How does a small helical protein grip a surface made mostly of loops and polar side chains? This site on the MCBG-like protein (microcin resistance protein) from Croceibacter offers amides, charges, a few rings and scattered aliphatic groups. Water already suits the polar ones, so a binder must replace whatever hydrogen bonds it displaces. All structures and binding effects described here are predicted by computation, not measured.

The target: MEHQFIADQELSQKDFTVEAFAVGDYESCTFKNCNFANVNLSQVKFIDCEFEACNLSSANIYETGFQDVAFFECKMLGLQFDKADTFGFSIIVKDCQLNHASFYKVNLNSSSFEGCNFQQADFSEASLKGITLTNCNFQLAVFDGTNLEHANFKGATNYTINPEKNRITKAKFNYPEVLGLLEAYQITVED

The starting binder: MSEEDEEKRIKRLLDSVARIIEALPKVDDSEEKEFYKEILEILLQELKQFGVDTDAYDYWLNN

Backbone model:
């Protein structure tokens, strides 16, 4: 029963809330328009996999492996990446909904994000050193003890980042959103 | 997770719940309303994992 090994498969329009998802190693698989909402993915390993237009919201990812995994146009609400397997962790995420996801203490240095919604996501004590965060929405996202050195916020919106509690050396911020670095000082900025 | 970090997480989750509850009566669009309820359910599930009593919030899921 252990060490299920699934390679080079394309799974399309599957609803894993009503059919079983086999626990195992998935290598070079593509999931298109699949429903993983609230599905138990614990101990599953995804290696060189791609998710397109999938719903993974509230999936259980305890010790789930994400090694070179891509997500495109996915719904990923409330995912707790702080509980994922850290070995080889690398995700490329484009045009996804990551509202309320947790990246607490996660090393995201090998990952990248574009066009993602991170409303109320938790980046406390995470590392995003040198990564791309273009066109992402950070409304009410938490940055506390976060390493953002060399991170690129081009096109990003709604971030509140206290420079006294985060590492921001050589990060690239955008105007006028960079005023989000001053929120904690309760200042007035006039035209 | 340390006890201090857990307390901060719980506080942030409760703040998020309060924001959803404040927003829900103002939403006219049925798809947007269902999205807010989906978020609320996610937040309450995580609060339950921390042992927080969430029964008072069921009204907003069922409205």
């Amino acid at each position: 029963m252990e060490h299920q090994f699934i390679a080079d498969q394309e799974l399309s329009q599957k609803d894993f809330t009503v059919e079983a998802f086999a626990v195992g190693d998935y290598e070079s698989c593509t999931f298109k328009n699949c429903n993983f909402a609230n599905v138990n993915l614990s101990q599953v390993k995804f290696i060189d996999c791609e998710f397109e237009a999938c719903n993974l919201s509230s999936a259980n990812i305890y010790e789930t492996g994400f090694q070179d995994v891509a997500f495109f146009e996915c719904k990923m609400l409330g995912l707790q990446f702080d509980k994922a397997d850290t070995f080889g962790f690398s995700i490329i995420v484009k045009d996804c909904q990551l509202n309320h996801a947790s990246f607490y203490k996660v090393n995201l240095n090998s990952s990248s994000f574009e066009g993602c919604n991170f409303q109320q996501a938790d980046f406390s004590e995470a590392s995003l050193k040198g990564i791309t965060l273009t066109n992402c929405n950070f409304q009410l996202a938490v940055f506390d003890g976060t390493n953002l050195e060399h991170a690129n916020f081009k096109g990003a919106t709604n971030y509140t980042i206290n420079p006294e509690k985060n590492r921001i050396t050589k990060a690239k911020f955008n105007y006028p959103e960079v005023l989000g670095l001053l929120e904690a000082y309760q200042i007035t900025v006039e035209d | 997770m340390s006890e201090e970090d857990e307390e901060k997480r719980i506080k942030r989750l409760l703040d998020s719940v309060a924001r959803i509850i404040e927003a829900l009566p103002k939403v006219d669009d049925s798809e947007e309303k269902e999205f807010y309820k989906e978020i609320l359910e996610i937040l309450l599930q995580e609060l339950k994992q921390f042992g927080v009593d969430t029964d008072a919030y069921d009204y907003w899921l069922n409205n």

## Position 16

What happens if we change serine 16 to asparagine, in the binder's first helix? Predicted affinity decreases. Ser16 hydrogen-bonds to the target's Gln120, whereas Asn16 only rests against it, and contacts with target His100 rearrange. The lost bond may be the cost, and the starting design remains the running best.

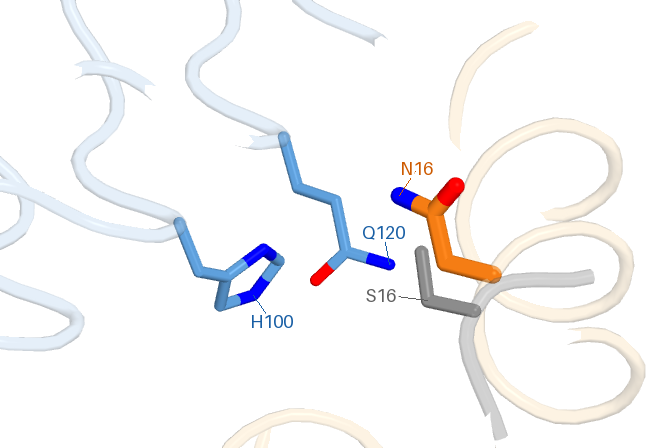
Serine 16 to asparagine beside target His100 and Gln120, with the old side chain gray, the new one orange and target residues blue. Here and below, any dashes link polar atoms that lie close in one sampled model; a bond that most other predictions lack is treated as absent in the text.

## Position 19

And arginine 19 to glutamine, a turn further along? This mutation is expected to help. Arg19 lies against the target's Leu140; Gln19 keeps that contact and adds a hydrogen bond to target Gln120, plausibly because amides can both donate and accept. The pose also shifts: binder Phe35 gains target Gln97 and Asn99, while binder Arg9 loses its salt bridge to target Asp122. This mutant becomes the running best.

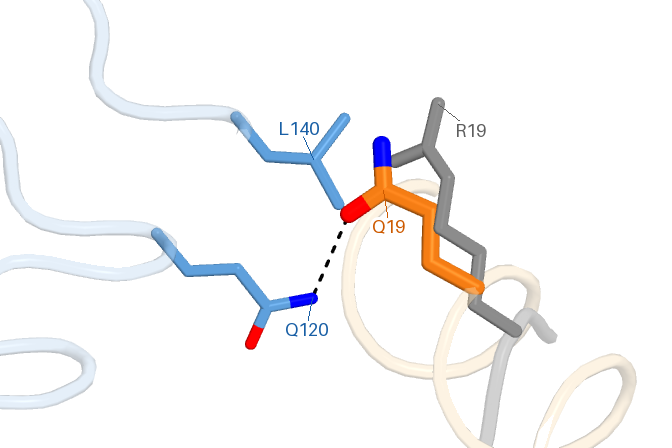
Arginine 19 to glutamine, with target Gln120 and Leu140.

## Position 9

What about arginine 9 to alanine, also in the first helix? Predicted affinity decreases sharply. Arg9 only grazes the target's Gln80, His100, Ser102 and Asp122, yet without it the binder cannot be placed reliably. Such faint contacts do not explain the loss.

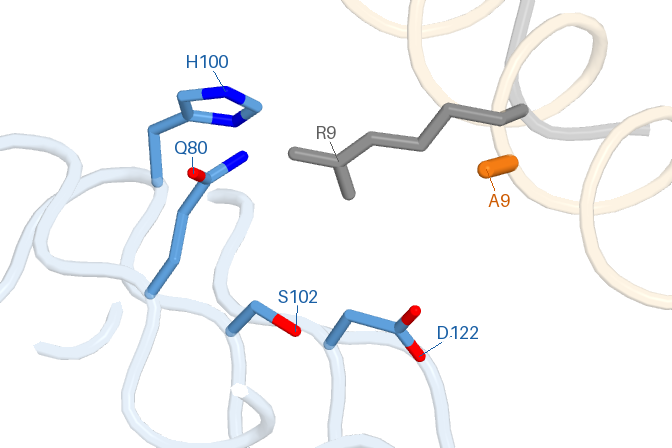
Arginine 9 to alanine, with target Gln80, His100, Ser102 and Asp122.

## Positions 35 and 43

How does the second helix take phenylalanine 35 to histidine together with leucine 43 to phenylalanine? The pair is expected to hurt badly. Phe35 had covered the target's Leu77, Gln97 and Asn99, and Leu43 had met target His100. The mutant has no trustworthy pose, and this comparison cannot apportion the blame.

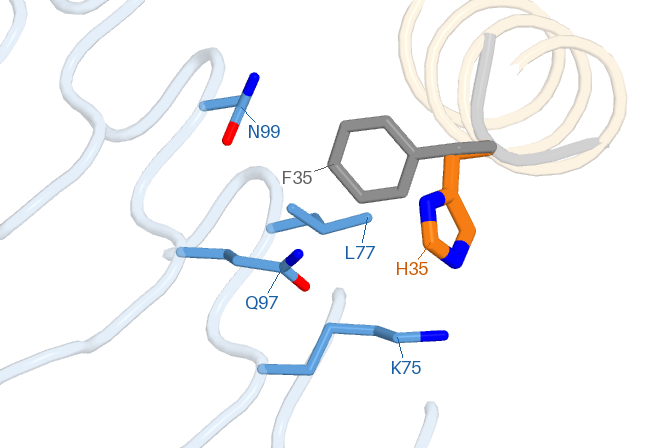
Phenylalanine 35 to histidine, overlaid on the earlier design's pose, with target Lys75, Leu77, Gln97 and Asn99.

## Position 5

Near the binder's N-terminus, what does aspartate 5 to glycine do? It is predicted to diminish binding greatly, leaving the pose uncertain. Asp5 merely brushes the target's Tyr104, so contacts tell us little. Perhaps flexible glycine loosens the start of the helix.

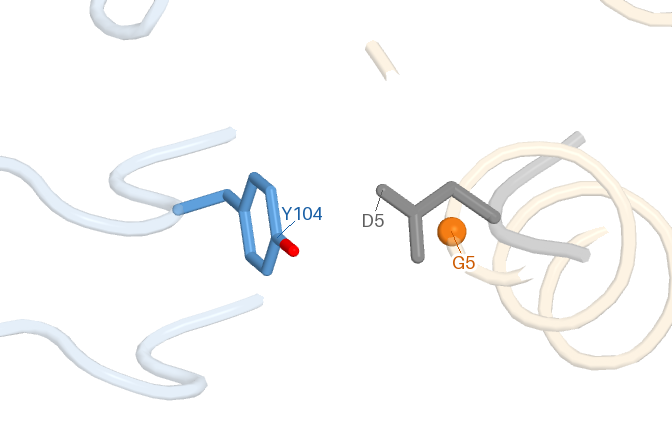
Aspartate 5 to glycine, with target Tyr104.

## Position 43

What of leucine 43 to phenylalanine by itself? Predicted affinity decreases steeply, again without a dependable pose. A rigid ring may be too bulky where leucine fits against the target's His100. This mutation could account for the earlier pair's loss, so the effect of binder His35 remains unknown.

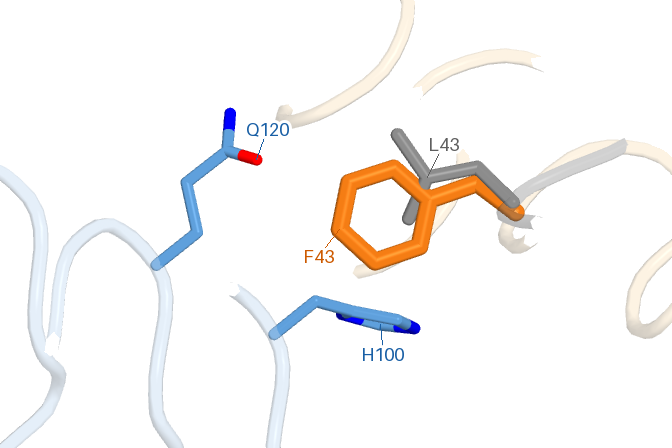
Leucine 43 to phenylalanine, overlaid on the earlier design's pose, with target His100 and Gln120.

## Position 19 again

Suppose we shorten glutamine 19 to asparagine? This is expected to hurt. Contact with the target's Leu140 survives, but the hydrogen bond to target Gln120 disappears, presumably because the amide no longer reaches. Binder Arg12 finds new partners in target Ser124 and Asp144, apparently without compensating. Gln19 stays.

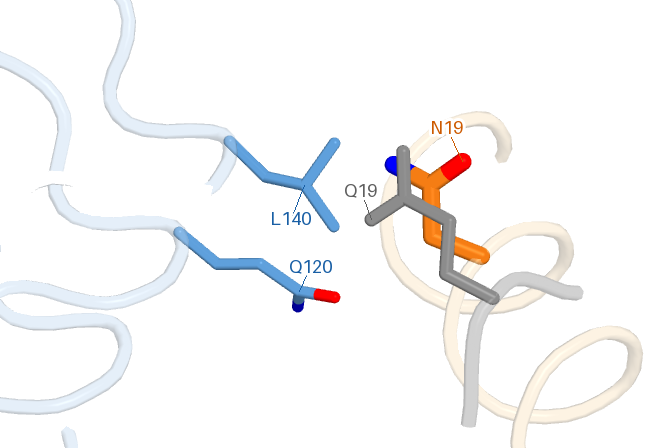
Glutamine 19 to asparagine, with target Gln120 and Leu140.

## Positions 9 and 20

What follows from arginine 9 to glutamine with isoleucine 20 to tyrosine? Together they are predicted to diminish binding severely, and no convincing pose emerges. Ile20 had sat against the target's Gln120, where tyrosine might crowd. But both mutants lacking the lightly touching Arg9 fare poorly, so we cannot single out the ring.

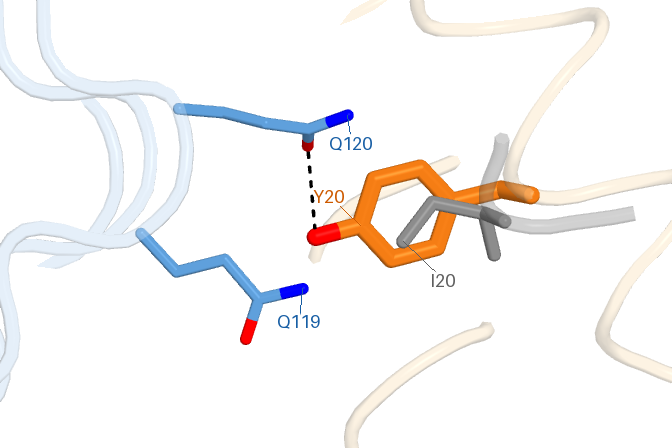
Isoleucine 20 to tyrosine, with target Gln119 and Gln120.

## Position 35

Now what about phenylalanine 35 to glutamine? Predicted affinity is essentially unchanged. The ring's packing against the target's Leu77, Gln97 and Asn99 shrinks to a glancing touch on Gln97. Visible contact, it seems, need not contribute much. The running best keeps Phe35.

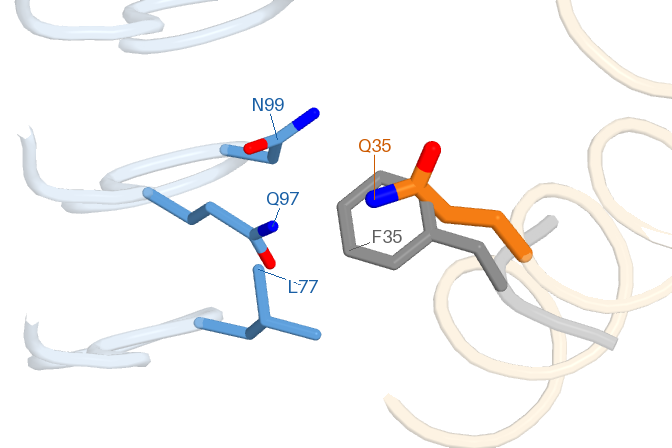
Phenylalanine 35 to glutamine, with target Leu77, Gln97 and Asn99.

## Position 36

Next door, how does tyrosine 36 to leucine fare? It is expected to hurt a great deal. Tyr36 just skims the target's Gln119, and Leu36 makes no lasting contact. Binder Glu46 also leaves target His100, but it does so in the neutral Gln35 mutant too. The contacts leave this result unexplained.

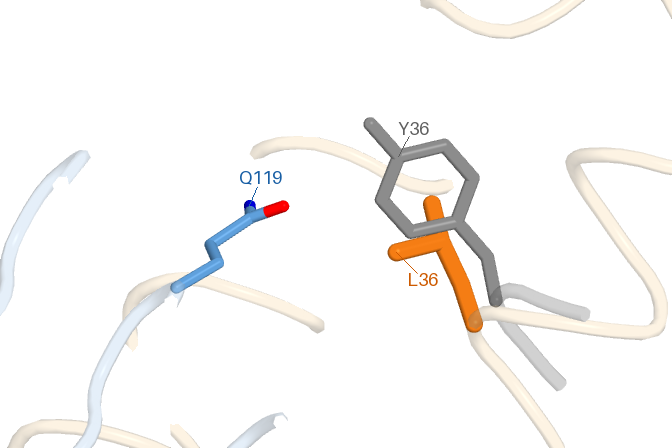
Tyrosine 36 to leucine, with target Gln119.

## Position 8

Back in the first helix, what comes of lysine 8 to histidine? It is predicted to boost binding greatly. Lys8 has no stable partner, whereas His8 lies against the target's Tyr104 and hydrogen-bonds to target Asp122. A compact ring bearing a hydrogen-bond donor seems well matched to an aromatic neighbour and a carboxylate. His8 joins Gln19 in the running best.

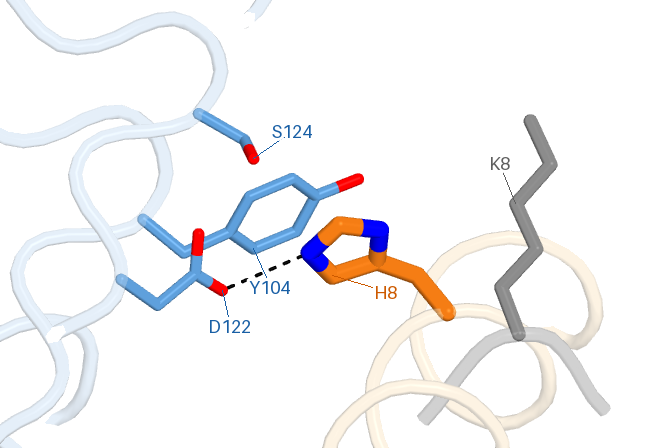
Lysine 8 to histidine, with target Tyr104, Asp122 and Ser124.

## Positions 16 and 43

What if serine 16 to asparagine returns, accompanied by leucine 43 to isoleucine? Predicted affinity increases. Ser16 had offered only a backbone hydrogen bond to the target's Gln120. Asn16 keeps it, nestles against target His100 and Gln120, and hydrogen-bonds to His100 and the Gln120 backbone. Ile43 touches His100 as leucine did.

Asn16 alone was unfavorable in the starting design, so the shifted pose or its new companion may matter here. Neither mutation can claim the gain alone, and both are carried forward.

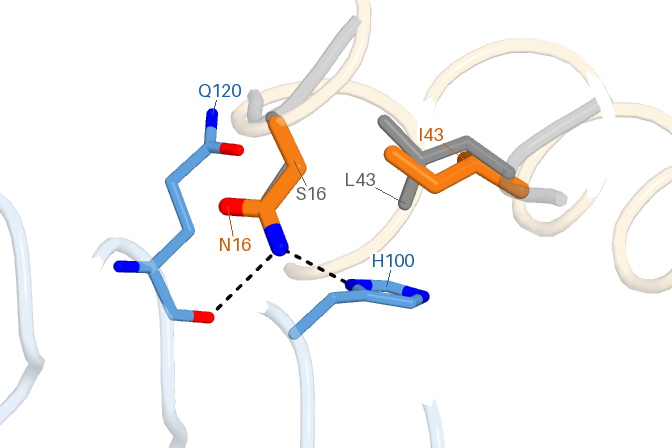
Serine 16 to asparagine and leucine 43 to isoleucine, with target His100 and Gln120.

## Position 38

In the second helix, what is the effect of glutamate 38 to asparagine? Predicted affinity decreases markedly. Glu38 forms a salt bridge with the target's Lys75 and leans on target Leu77. Shorter, neutral Asn38 hardly reaches either, suggesting that charge, length or both matter.

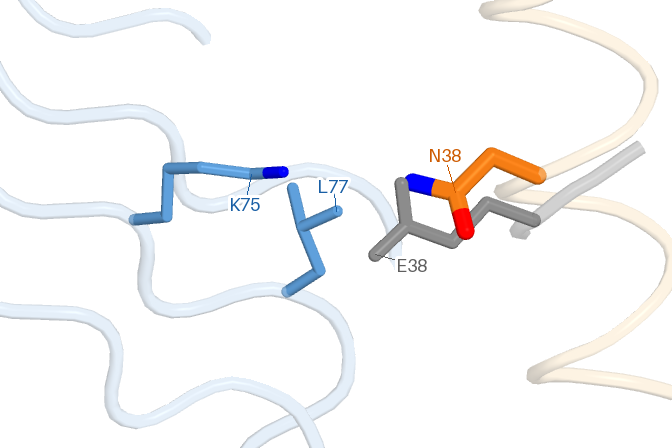
Glutamate 38 to asparagine, with target Lys75 and Leu77.

## Position 38 again

And glutamate 38 to lysine? This is expected to hurt heavily as well. Lys38 puts a positive charge near the target's Lys75 and gives up the Leu77 contact. Repulsion may contribute, but both replacements lose the salt bridge, the likelier common cause. Glu38 stays.

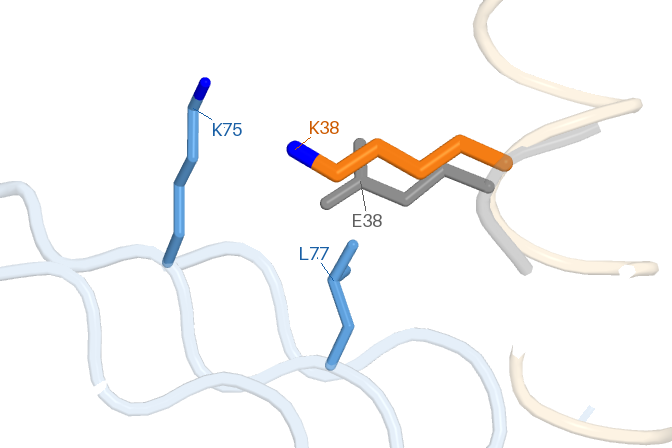
Glutamate 38 to lysine, with target Lys75 and Leu77.

## Positions 12 and 41

How about arginine 12 to phenylalanine with glutamate 41 to glutamine? The combination is predicted to diminish binding. Phe12 keeps arginine's contacts with the target's Asp122 and Val142 and adds target His100 and Ala121, while neither residue at binder position 41 engages the target steadily. Binder Glu46 loses its hydrogen bond to His100. A nonpolar ring may suit Asp122 poorly, though the mutations are not separated, and neither is kept.

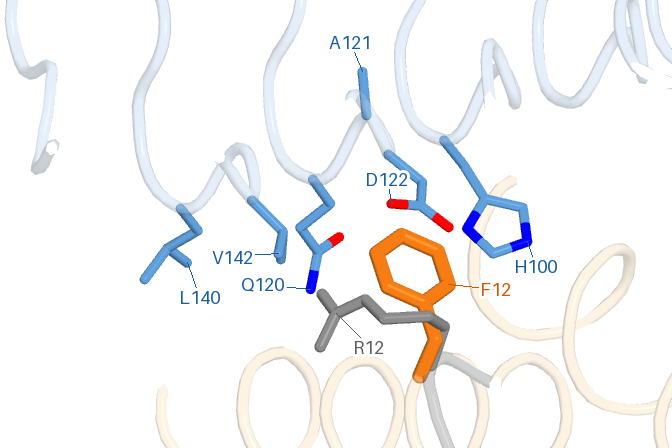
Arginine 12 to phenylalanine, with target His100, Gln120, Ala121, Asp122, Leu140 and Val142.

## Position 46

What does glutamate 46 to glutamine do, further down the second helix? Predicted affinity holds about steady. Glu46 hydrogen-bonds to the target's Gln80 and His100; Gln46 keeps His100 and trades Gln80 for the backbone of target Gly78. The charge appears dispensable, and the running best is unchanged.

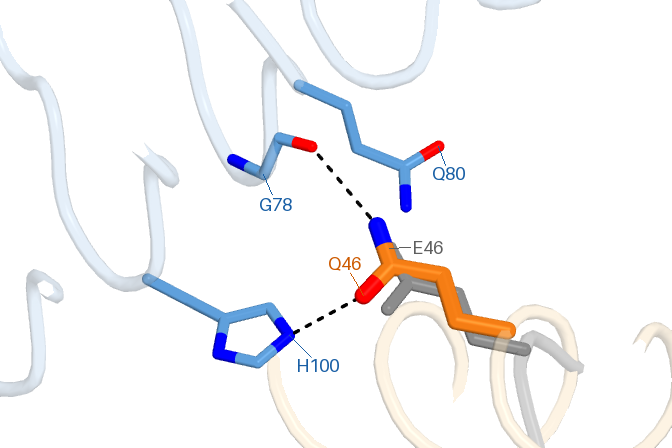
Glutamate 46 to glutamine, with target Gly78, Gln80 and His100.

## What the target wants

The best design overall carries His8, Asn16, Gln19 and Ile43. Its interface is confidently modelled, and its predicted binding is far better than the starting design's.

Its sequence: MSEEDEEHRIKRLLDNVAQIIEALPKVDDSEEKEFYKEILEIILQELKQFGVDTDAYDYWLNN

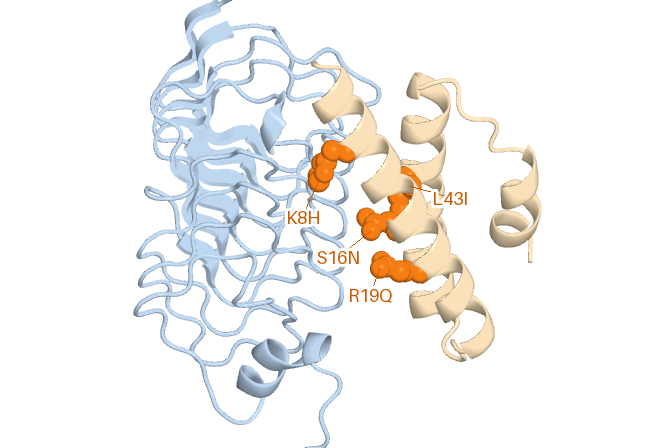
The final complex, with the target pale blue, the binder pale orange and side chains that differ from the start as orange spheres.

So what do the predictions favor? On the first helix, they favor well-placed polar groups: histidine at 8 for the target's Tyr104 and Asp122, and glutamine at 19, long enough to reach target Gln120. Asparagine at 16 is supported only in the later design, alongside isoleucine at 43. On the second helix, they favor glutamate at 38 opposite target Lys75 and an aliphatic residue at 43 against target His100. Binder positions 35 and 46 tolerate glutamine.

The predictions argue for keeping binder Asp5, Arg9 and Tyr36, however slight their contacts look when tested, and more tentatively Arg12 and Ile20. They warn against glycine at 5, a shorter amide at 19, phenylalanine at 43 and any loss of the salt bridge at 38.